# Reading a nanobody interface with a DUF4031 protein, mutation by mutation

The surface covered by this nanobody consisted of two helical stretches, a short piece of strand and an exposed loop, with charged side chains set among hydrophobic ones. It belonged to a DUF4031 domain-containing protein from Actinomycetota.

Target sequence: MLLIDRPIFHRDGRRFAHLISDLSLDELHDGARRLGLDRSFHRDHYDIPEEYVGEVLAAGVHQVDPREIVHALRRAGLRASRLQR

Starting nanobody: EVQLVESGGGLVQAGGSLRLSCAASGFTVSDYVTGWYRQAPGKQRVVVASIFVSGHTKYPDSVKGRFTISRDNAKNTVYLQMNSLKPEDTAVYYCAKIRNVFRDSDNHWGQGTQVTVSS

Predicted starting complex, target first:
């Protein structure tokens, strides 16, 4: 399923959340395309600006704690342990 | 090849209505975010309506309540119903296949259709 955290991550004066799949990159890319976020991919996630999180939630994506993002990626084999991306 | 062909533009009096059509080929309109943009002389191209794969729609405050985006999936066509038109709505209107809502440079564009609203 698609998961998103909270927009608490700061970069260049903007706040972002992370969109991931707990299953596969194929599911993630399909979800991002359906949300109009194609080509915003970085390694194992899409960066979601704070002002867009509402649209992602309205599309039925589950919101989770940021720590669950890391656990879900590791369980799916999409992130190696302790790597920063 | 992705193609988008706009039609339905023209001259209309303030307070009037127009319906724009966008015939798409080379992709399925229901599989992508699609939208309408406009560009007034000397201005940047800006979004005025989006329709998401889910059917959810978005509008900037300047047109909210006056413009309605829709699609006919059987005809692979996107529409813009524009009501209560104002002189400031005068622009070239472009249909778009939207790849990223934050990066207009990735869009596929039609050639545009002129809308002119006279006072």
């Amino acid at each position: 399923m698609l998961l998103i955290d909270r927009p608490i991550f700061h970069r260049d004066g903007r706040r972002f959340a992370h969109l991931i799949s707990d299953l596969s990159l194929d599911e993630l890319h399909d979800g991002a395309r359906r949300l109009g976020l194609d080509r915003s991919f970085h390694r194992d996630h899409y960066d979601i600006p704070e002002e867009y999180v509402g649209e992602v939630l309205a599309a039925g994506v589950h919101q989770v704690d940021p720590r669950e993002i890391v656990h879900a990626l590791r369980r799916a084999g999409l992130r190696a342990s302790r790597l920063q991306r | 090849e992705v193609q988008l062909v706009e039609s339905g533009g023209g001259l209309v009096q303030a307070g009037g209505s127009l319906r724009l059509s966008c015939a798409a080929s080379g992709f399925t309109v229901s599989d992508y975010v699609t939208g309408w943009y406009r560009q007034a002389p000397g201005k940047q191209r800006v979004v005025v309506a989006s329709i998401f794969v889910s059917g959810h729609t978005k509008y900037p405050d300047s047109v909210k309540g006056r413009f309605t985006i829709s699609r006919d999936n059987a005809k692979n066509t996107v529409y813009l119903q524009m009501n209560s038109l104002k002189p400031e709505d005068t622009a070239v209107y472009y249909c778009a296949k939207i790849r990223n809502v934050f990066r207009d440079s990735d869009n596929h564009w039609g050639q545009g259709t002129q809308v002119t609203v006279s006072s």

Every structure and every verdict on binding here came from computation, with nothing measured experimentally. Residues are numbered sequentially along each chain, without an antibody numbering scheme.

At the start, the binder's CDR1 loop lay against target Arg33 and Gly36, and CDR2 met target Arg34, Leu35, Tyr52 and Glu55. CDR3 followed the target loop from Gly36 to Ser40 and reached Pro49 and Tyr52. Each candidate was made by mutating the reference, the best binder so far, and was ranked against it.

## H56F

H56F, in CDR2, ranked worse than the starting design. Binder His56 had rested against target Glu55 and hydrogen-bonded to it, whereas the candidate could not be placed reliably. Phenylalanine keeps a ring but has no polar group to offer a carboxylate, which may explain the loss.

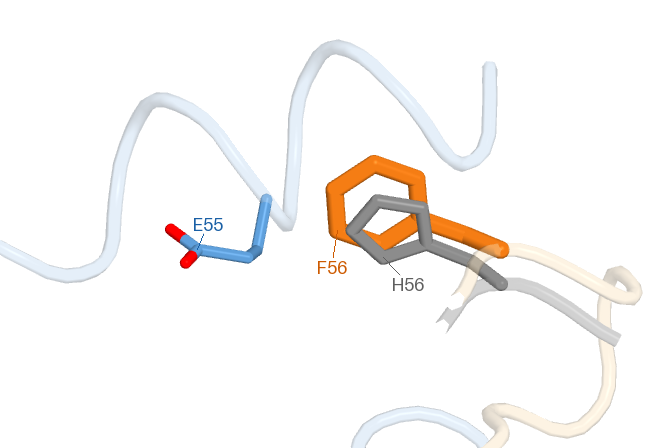
H56F beside target Glu55, with the old side chain in gray, the new one in orange and the target in blue. Only one of the repeated predictions is pictured each time, with dashes for its possible hydrogen bonds; a bond that most other predictions lack is treated as absent in the text.

## R99Y and D106Y

With the CDR3 mutations R99Y and D106Y, the modelled interface improved, and this candidate became the reference. Binder Arg99 and Asp106 had formed salt bridges with target Asp38 and Arg39, respectively. Both tyrosines instead lay against Arg39, and Tyr99 kept the backbone hydrogen bond to Asp38 while adding another to target Leu37. Binder Arg103 lost its bond to the Arg39 backbone.

Aromatic rings pack well against arginine, and removing Arg99 also took a positive charge away from target Arg39. Either effect could have helped, and neither mutation was tested alone.

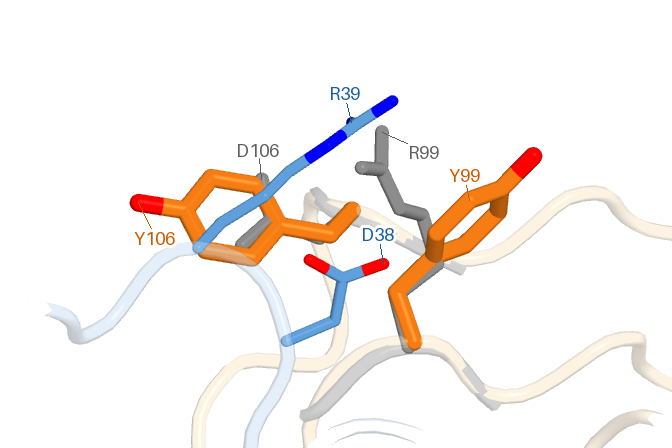
R99Y and D106Y with target Asp38 and Arg39.

## Y99N and V101A

Combining Y99N and V101A in CDR3 gave a candidate that ranked far worse. Binder Tyr99 had leaned on target Asp38 and Arg39, and binder Val101 on target Gly36 and Tyr52. With both side chains shortened, no dependable binding arrangement emerged. Lost packing was a plausible cause, though this pair could not show which position mattered.

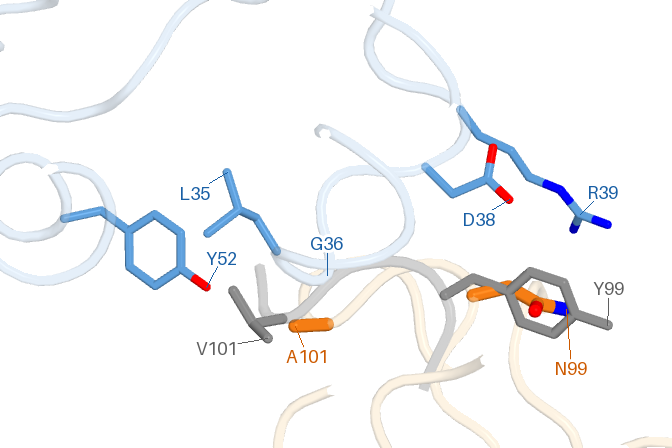
Y99N and V101A laid onto the earlier design's pose, with target Leu35, Gly36, Asp38, Arg39 and Tyr52.

## H56N

The CDR2 mutation H56N ranked better and was carried forward. Like histidine, binder Asn56 hydrogen-bonded to target Glu55, so the differences lay elsewhere. Binder Asp31 traded a backbone hydrogen bond with target Arg33 for a salt bridge with Arg34, while binder Tyr32 and Val33 gained packing against target Arg34 and Leu35, respectively. Binder Val53 left target Arg34, and binder Phe102 left target Leu37. The smaller amide may have let the nanobody settle differently while still satisfying the glutamate.

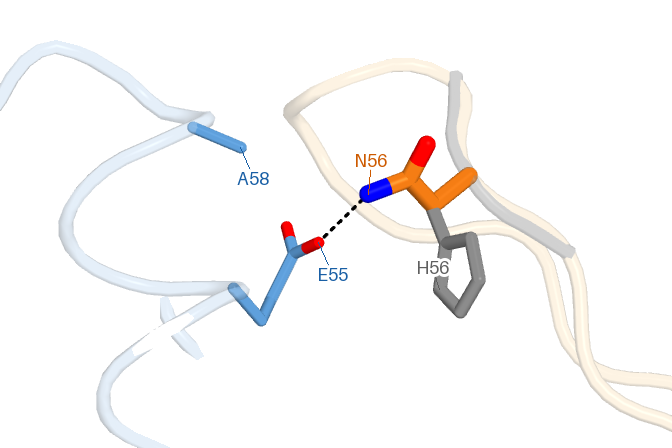
H56N with target Glu55 and Ala58, the old binder laid onto the new pose.

## Y99D

The modelled interface deteriorated sharply with Y99D in CDR3. In the current reference, binder Tyr99 lay against target Arg33 and paired its backbone with Leu37 and Asp38. Aspartate only grazed target Gly36 and Leu37, and binder Ser54 lost its backbone hydrogen bond to target Glu55. A negative charge near target Asp38 probably disfavored the close approach that backbone pairing needs.

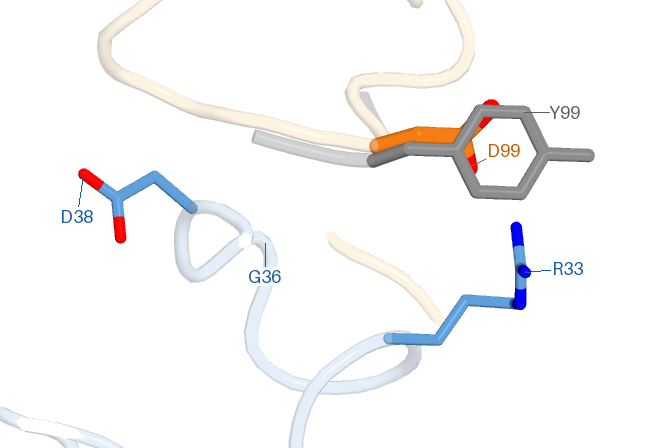
Y99D with target Arg33, Gly36 and Asp38.

## D31Y and V53T

Together, D31Y in CDR1 and V53T in CDR2 ranked far worse. Binder Asp31 had formed a salt bridge with target Arg34, which tyrosine hardly reached. Binder Val53 had sat against target Ala59, whereas the more polar threonine only brushed Arg34, Glu55 and Ala59. The backbone bond from binder Ser54 to target Glu55 also disappeared. Losing the charge pair, the hydrophobic contact or both could have been responsible.

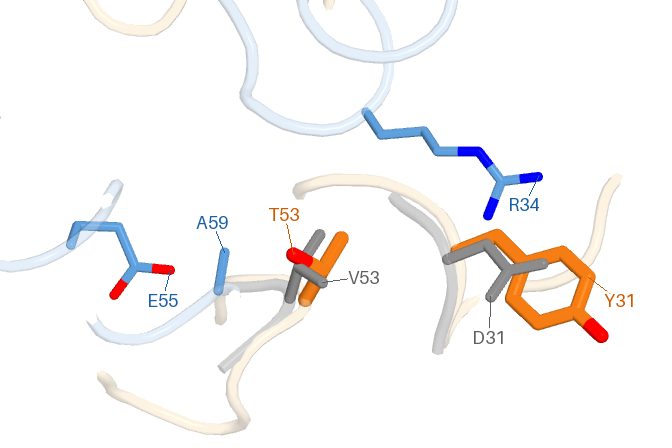
V53T and D31Y with target Arg34, Glu55 and Ala59.

## V101F

V101F, in CDR3, caused a large deterioration in the modelled interface. Binder Phe101 kept the backbone hydrogen bond to target Gly36 but lost valine's packing against Gly36 and Tyr52. Binder Ser54 again lost its backbone bond to target Glu55. The larger side chain thus packed less, suggesting that the ring did not fit where valine had sat.

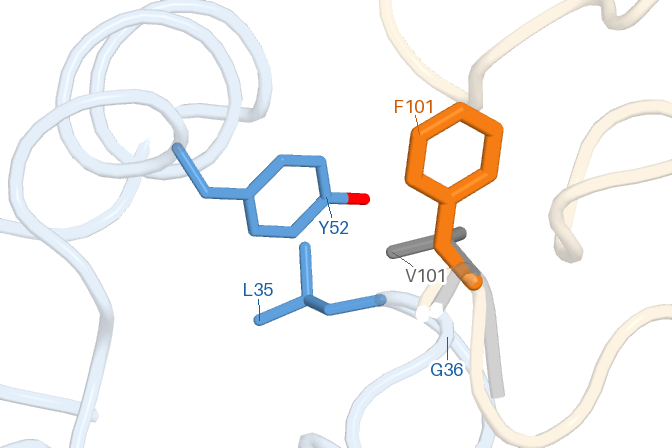
V101F with target Leu35, Gly36 and Tyr52.

## I98L

The candidate carrying I98L in CDR3 ranked far worse. Binder Ile98 had only skimmed target Arg33 and Gly36, and leucine only skimmed Gly36, but their neighbors changed. Binder Tyr99 lost its backbone pairing with target Leu37 and Asp38, and binder Asn100 exchanged its hydrogen bond to the Asp38 backbone for packing. A new backbone bond between binder Val33 and target Arg34 did not compensate.

Isoleucine branches at the beta carbon, next to the backbone, and leucine branches farther out. That early branch may have helped hold CDR3 in shape.

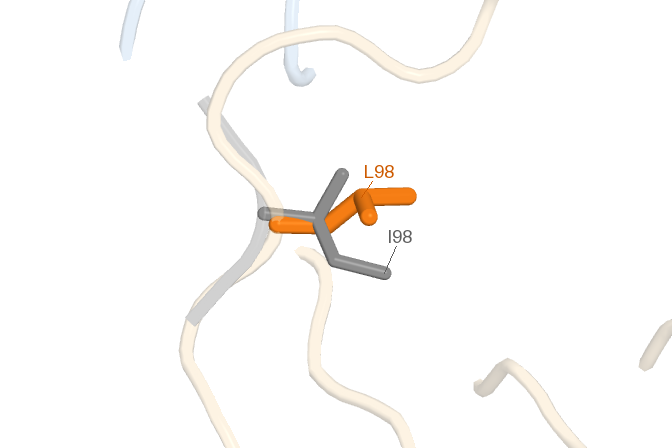
I98L, with no target residue close enough to be drawn.

## V101A

On its own, V101A ranked far worse. Binder Val101 had fitted against target Gly36 and Tyr52, and the alanine candidate had no trustworthy placement. A lone methyl group was probably too small to fill that space. This mutation could therefore have sufficed to spoil the earlier pairing with Y99N, whose own effect remained unknown.

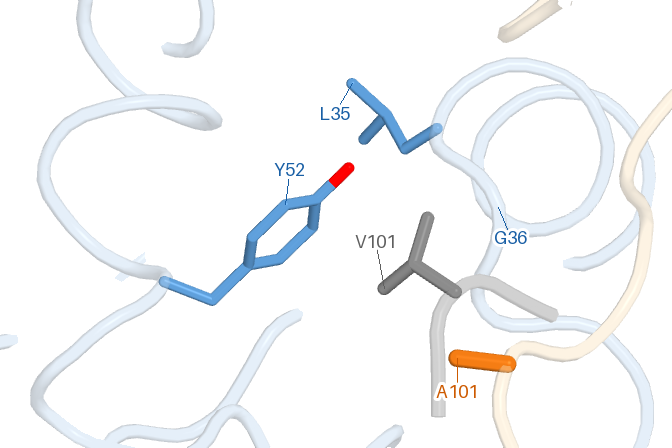
V101A laid onto the earlier design's pose, with target Leu35, Gly36 and Tyr52.

## V101L

With V101L, the modelled interface deteriorated. Leucine preserved valine's backbone bond to target Gly36 and its packing against Gly36 and Tyr52, but neighboring binder Phe102 lost its contact with that tyrosine. The longer side chain may have displaced the ring. Leucine cost less than alanine or phenylalanine, consistent with a site suited to valine's size.

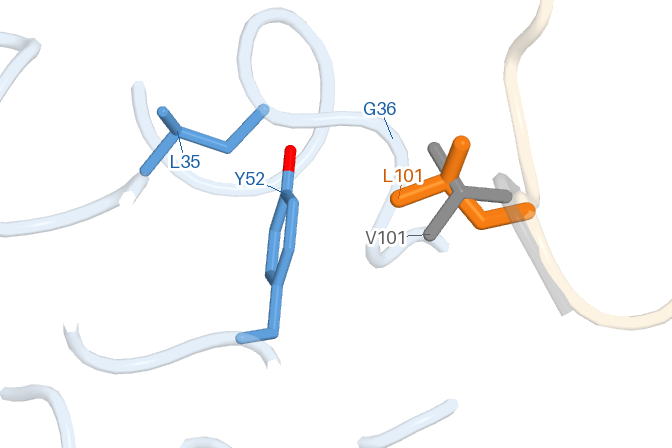
V101L with target Leu35, Gly36 and Tyr52.

## S54T

S54T, in CDR2, ranked worse. Binder Ser54 had touched target Ala58 and made both side-chain and backbone hydrogen bonds to Glu55. Threonine packed more widely, against target Glu55, Ala58 and Ala59, but lost the backbone bond. Its extra methyl group seemed to disturb a polar arrangement worth more than the added packing.

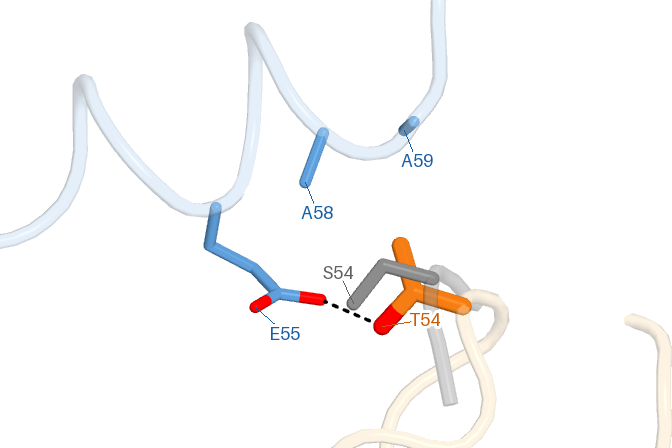
S54T with target Glu55, Ala58 and Ala59.

## I98V

The modelled interface was essentially unchanged by I98V in CDR3, and the reference kept isoleucine. Both residues made only glancing contact with target Arg33 and Gly36. Valine shares the beta branch that leucine lacks, supporting the idea that this position acted through loop shape.

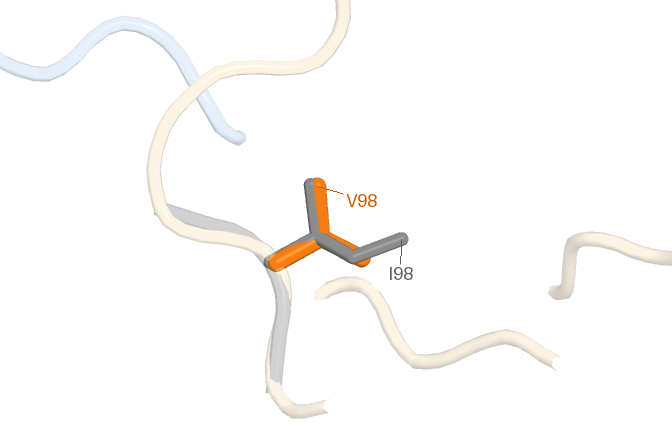
I98V, with no target residue near enough to appear.

## N56H and R103D

Pairing N56H in CDR2 with R103D in CDR3 produced a candidate that ranked worse. Binder His56 still hydrogen-bonded to target Glu55, and position 103 had no lasting target contact with either side chain. However, binder Asp31, Tyr32 and Val33 lost the contacts with target Arg34 and Leu35 that had arrived with Asn56. Asp31 returned to target Arg33, while binder Phe52 and Val53 returned to target Leu35 and Arg34. This reversal pointed toward histidine as the cause, although R103D was not tested separately.

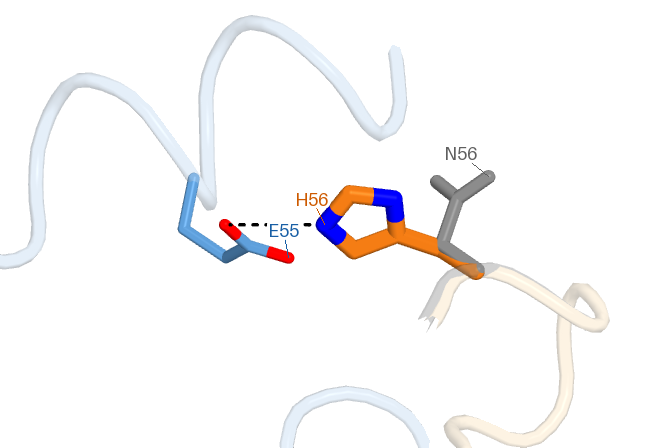
N56H with target Glu55, the old binder laid onto the new pose.

## D31E

D31E, in CDR1, ranked about level with the reference and was not retained. Binder Glu31 kept the salt bridge to target Arg34 and added some packing against it. Negative charge appeared to matter more here than side-chain length, perhaps because arginine is flexible enough to meet either acid.

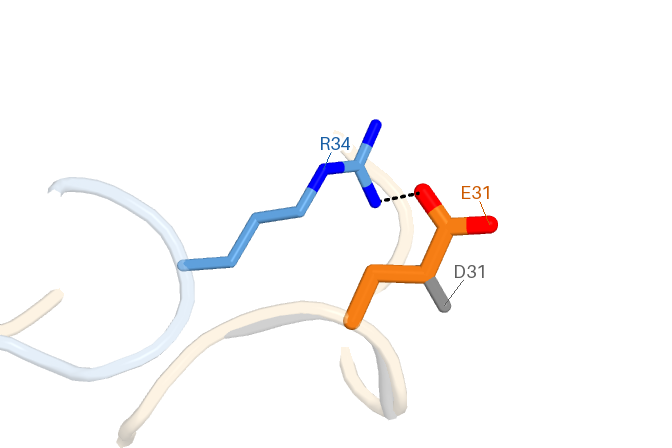
D31E with target Arg34.

## I98Q and F102Y

When I98Q and F102Y entered CDR3 together, the modelled interface deteriorated greatly. Binder Ile98 had scarcely met the target, while Phe102 had rested on target Pro49 and Tyr52. The candidate's position was too uncertain for new contacts to be read. Glutamine removed the beta branch, and tyrosine added a hydroxyl at a largely hydrophobic contact, so either might have done the damage.

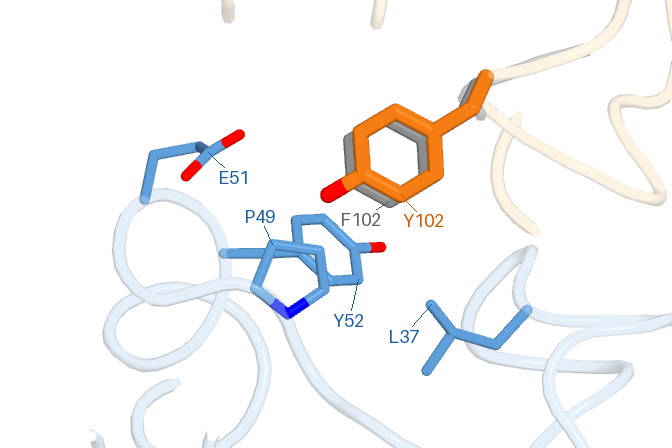
F102Y with target Leu37, Pro49, Glu51 and Tyr52.

## V101A and Y106G

The CDR3 pair V101A and Y106G ranked far worse. It trimmed the binder valine that met target Gly36 and Tyr52, and removed the ring that lay against target Arg39. No reliable complex was predicted. Since V101A alone had already had that effect, the result said little about glycine at binder position 106.

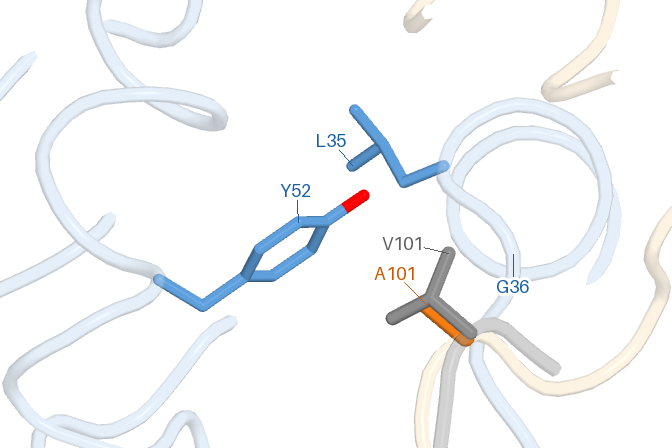
V101A with target Leu35, Gly36 and Tyr52.

## Y99R and R103D

Y99R and R103D, both in CDR3, improved the modelled interface and were carried into a new reference. Binder Arg99 gave up tyrosine's packing against target Arg33, kept the backbone pairing with Leu37 and Asp38, and restored the salt bridge to Asp38. Binder position 103 again had no persistent target contact.

The salt bridge was one plausible reason. Asp103 might also have helped by reducing positive charge near an arginine-rich surface, so the credit could not be divided.

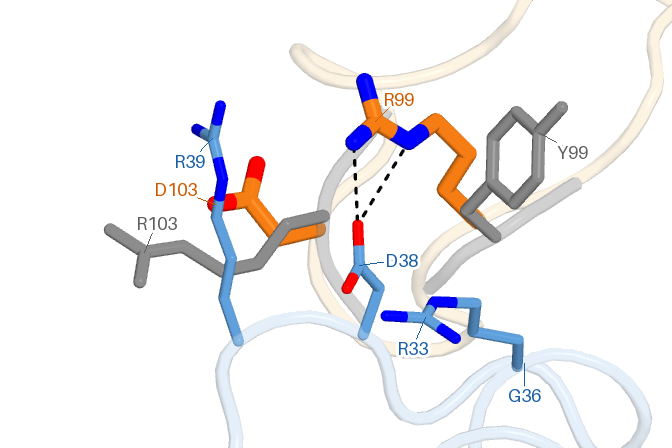
Y99R and R103D with target Arg33, Gly36, Asp38 and Arg39.

## V33W and N100S

The candidate with V33W in CDR1 and N100S in CDR3 ranked worse. Binder Val33 had touched target Leu35, whereas tryptophan also spread over Gly36, Leu37, Tyr52 and Glu55. Binder Ser100 kept asparagine's bond to the target Asp38 backbone and packed against that residue, but lost the hydrogen bond to Ser40.

Elsewhere, binder Asp31 lost its salt bridge with target Arg34. Binder Tyr32 left target Arg33, and binder Arg99 came up against it, bringing like charges together. The bulky indole may have shifted its neighbors, or the shorter serine may have loosened the hold on the target loop.

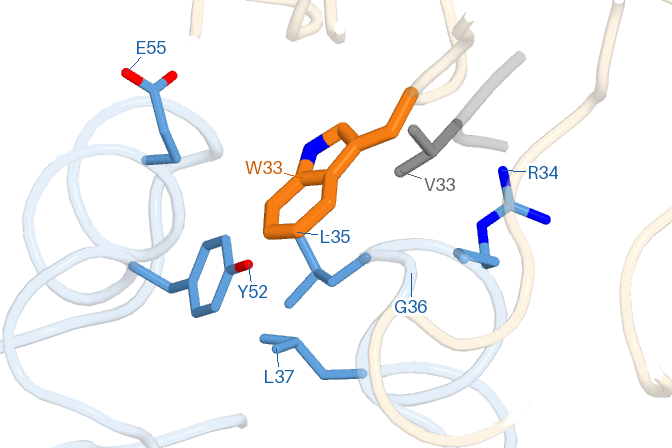
V33W with target Arg34, Leu35, Gly36, Leu37, Tyr52 and Glu55.

## The resulting design: H56N, R103D and D106Y

The best design overall was the reference established by Y99R and R103D. It ranked far better than the start, and its interface was predicted with confidence. Because binder position 99 had returned to arginine, the net mutations were H56N, R103D and D106Y.

Final nanobody: EVQLVESGGGLVQAGGSLRLSCAASGFTVSDYVTGWYRQAPGKQRVVVASIFVSGNTKYPDSVKGRFTISRDNAKNTVYLQMNSLKPEDTAVYYCAKIRNVFDDSYNHWGQGTQVTVSS

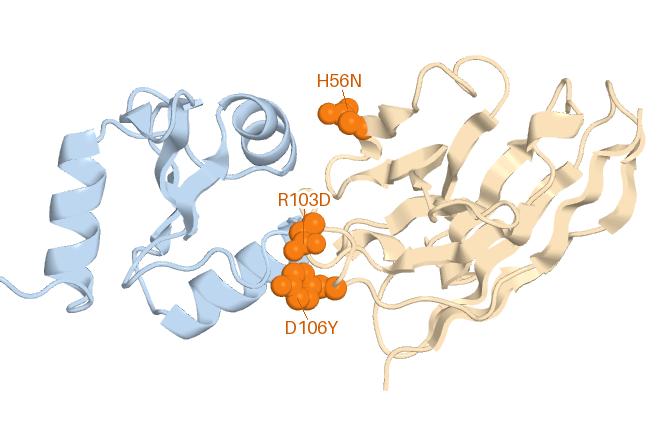
The whole final complex, with the target in pale blue, the binder in pale orange and the side chains that differ from the start as orange spheres.

## What this target wanted from a binder

The predictions favored a CDR3 that paired its backbone with target Gly36, Leu37 and Asp38. Valine suited binder position 101 better than the smaller and larger residues tried, and position 98 did best with beta-branched isoleucine or valine. Arginine and tyrosine at 99 each appeared in improved candidates. The best model also placed binder Asn100 at target Ser40, Phe102 at target Pro49 and Tyr52, and Tyr106 at target Arg39, though these binder positions, like 103, were never mutated alone.

Along the helices, the predictions favored small hydrogen-bonding residues, binder Ser54 and Asn56, facing target Glu55, and accepted either acid at binder position 31 opposite target Arg34.

They argued against aspartate at binder position 99, leucine at 98, phenylalanine at 56 and threonine at 54. Extra packing alone was a poor guide, since candidates with larger residues at 33 or 54 covered more of the target, yet lost polar contacts and ranked worse.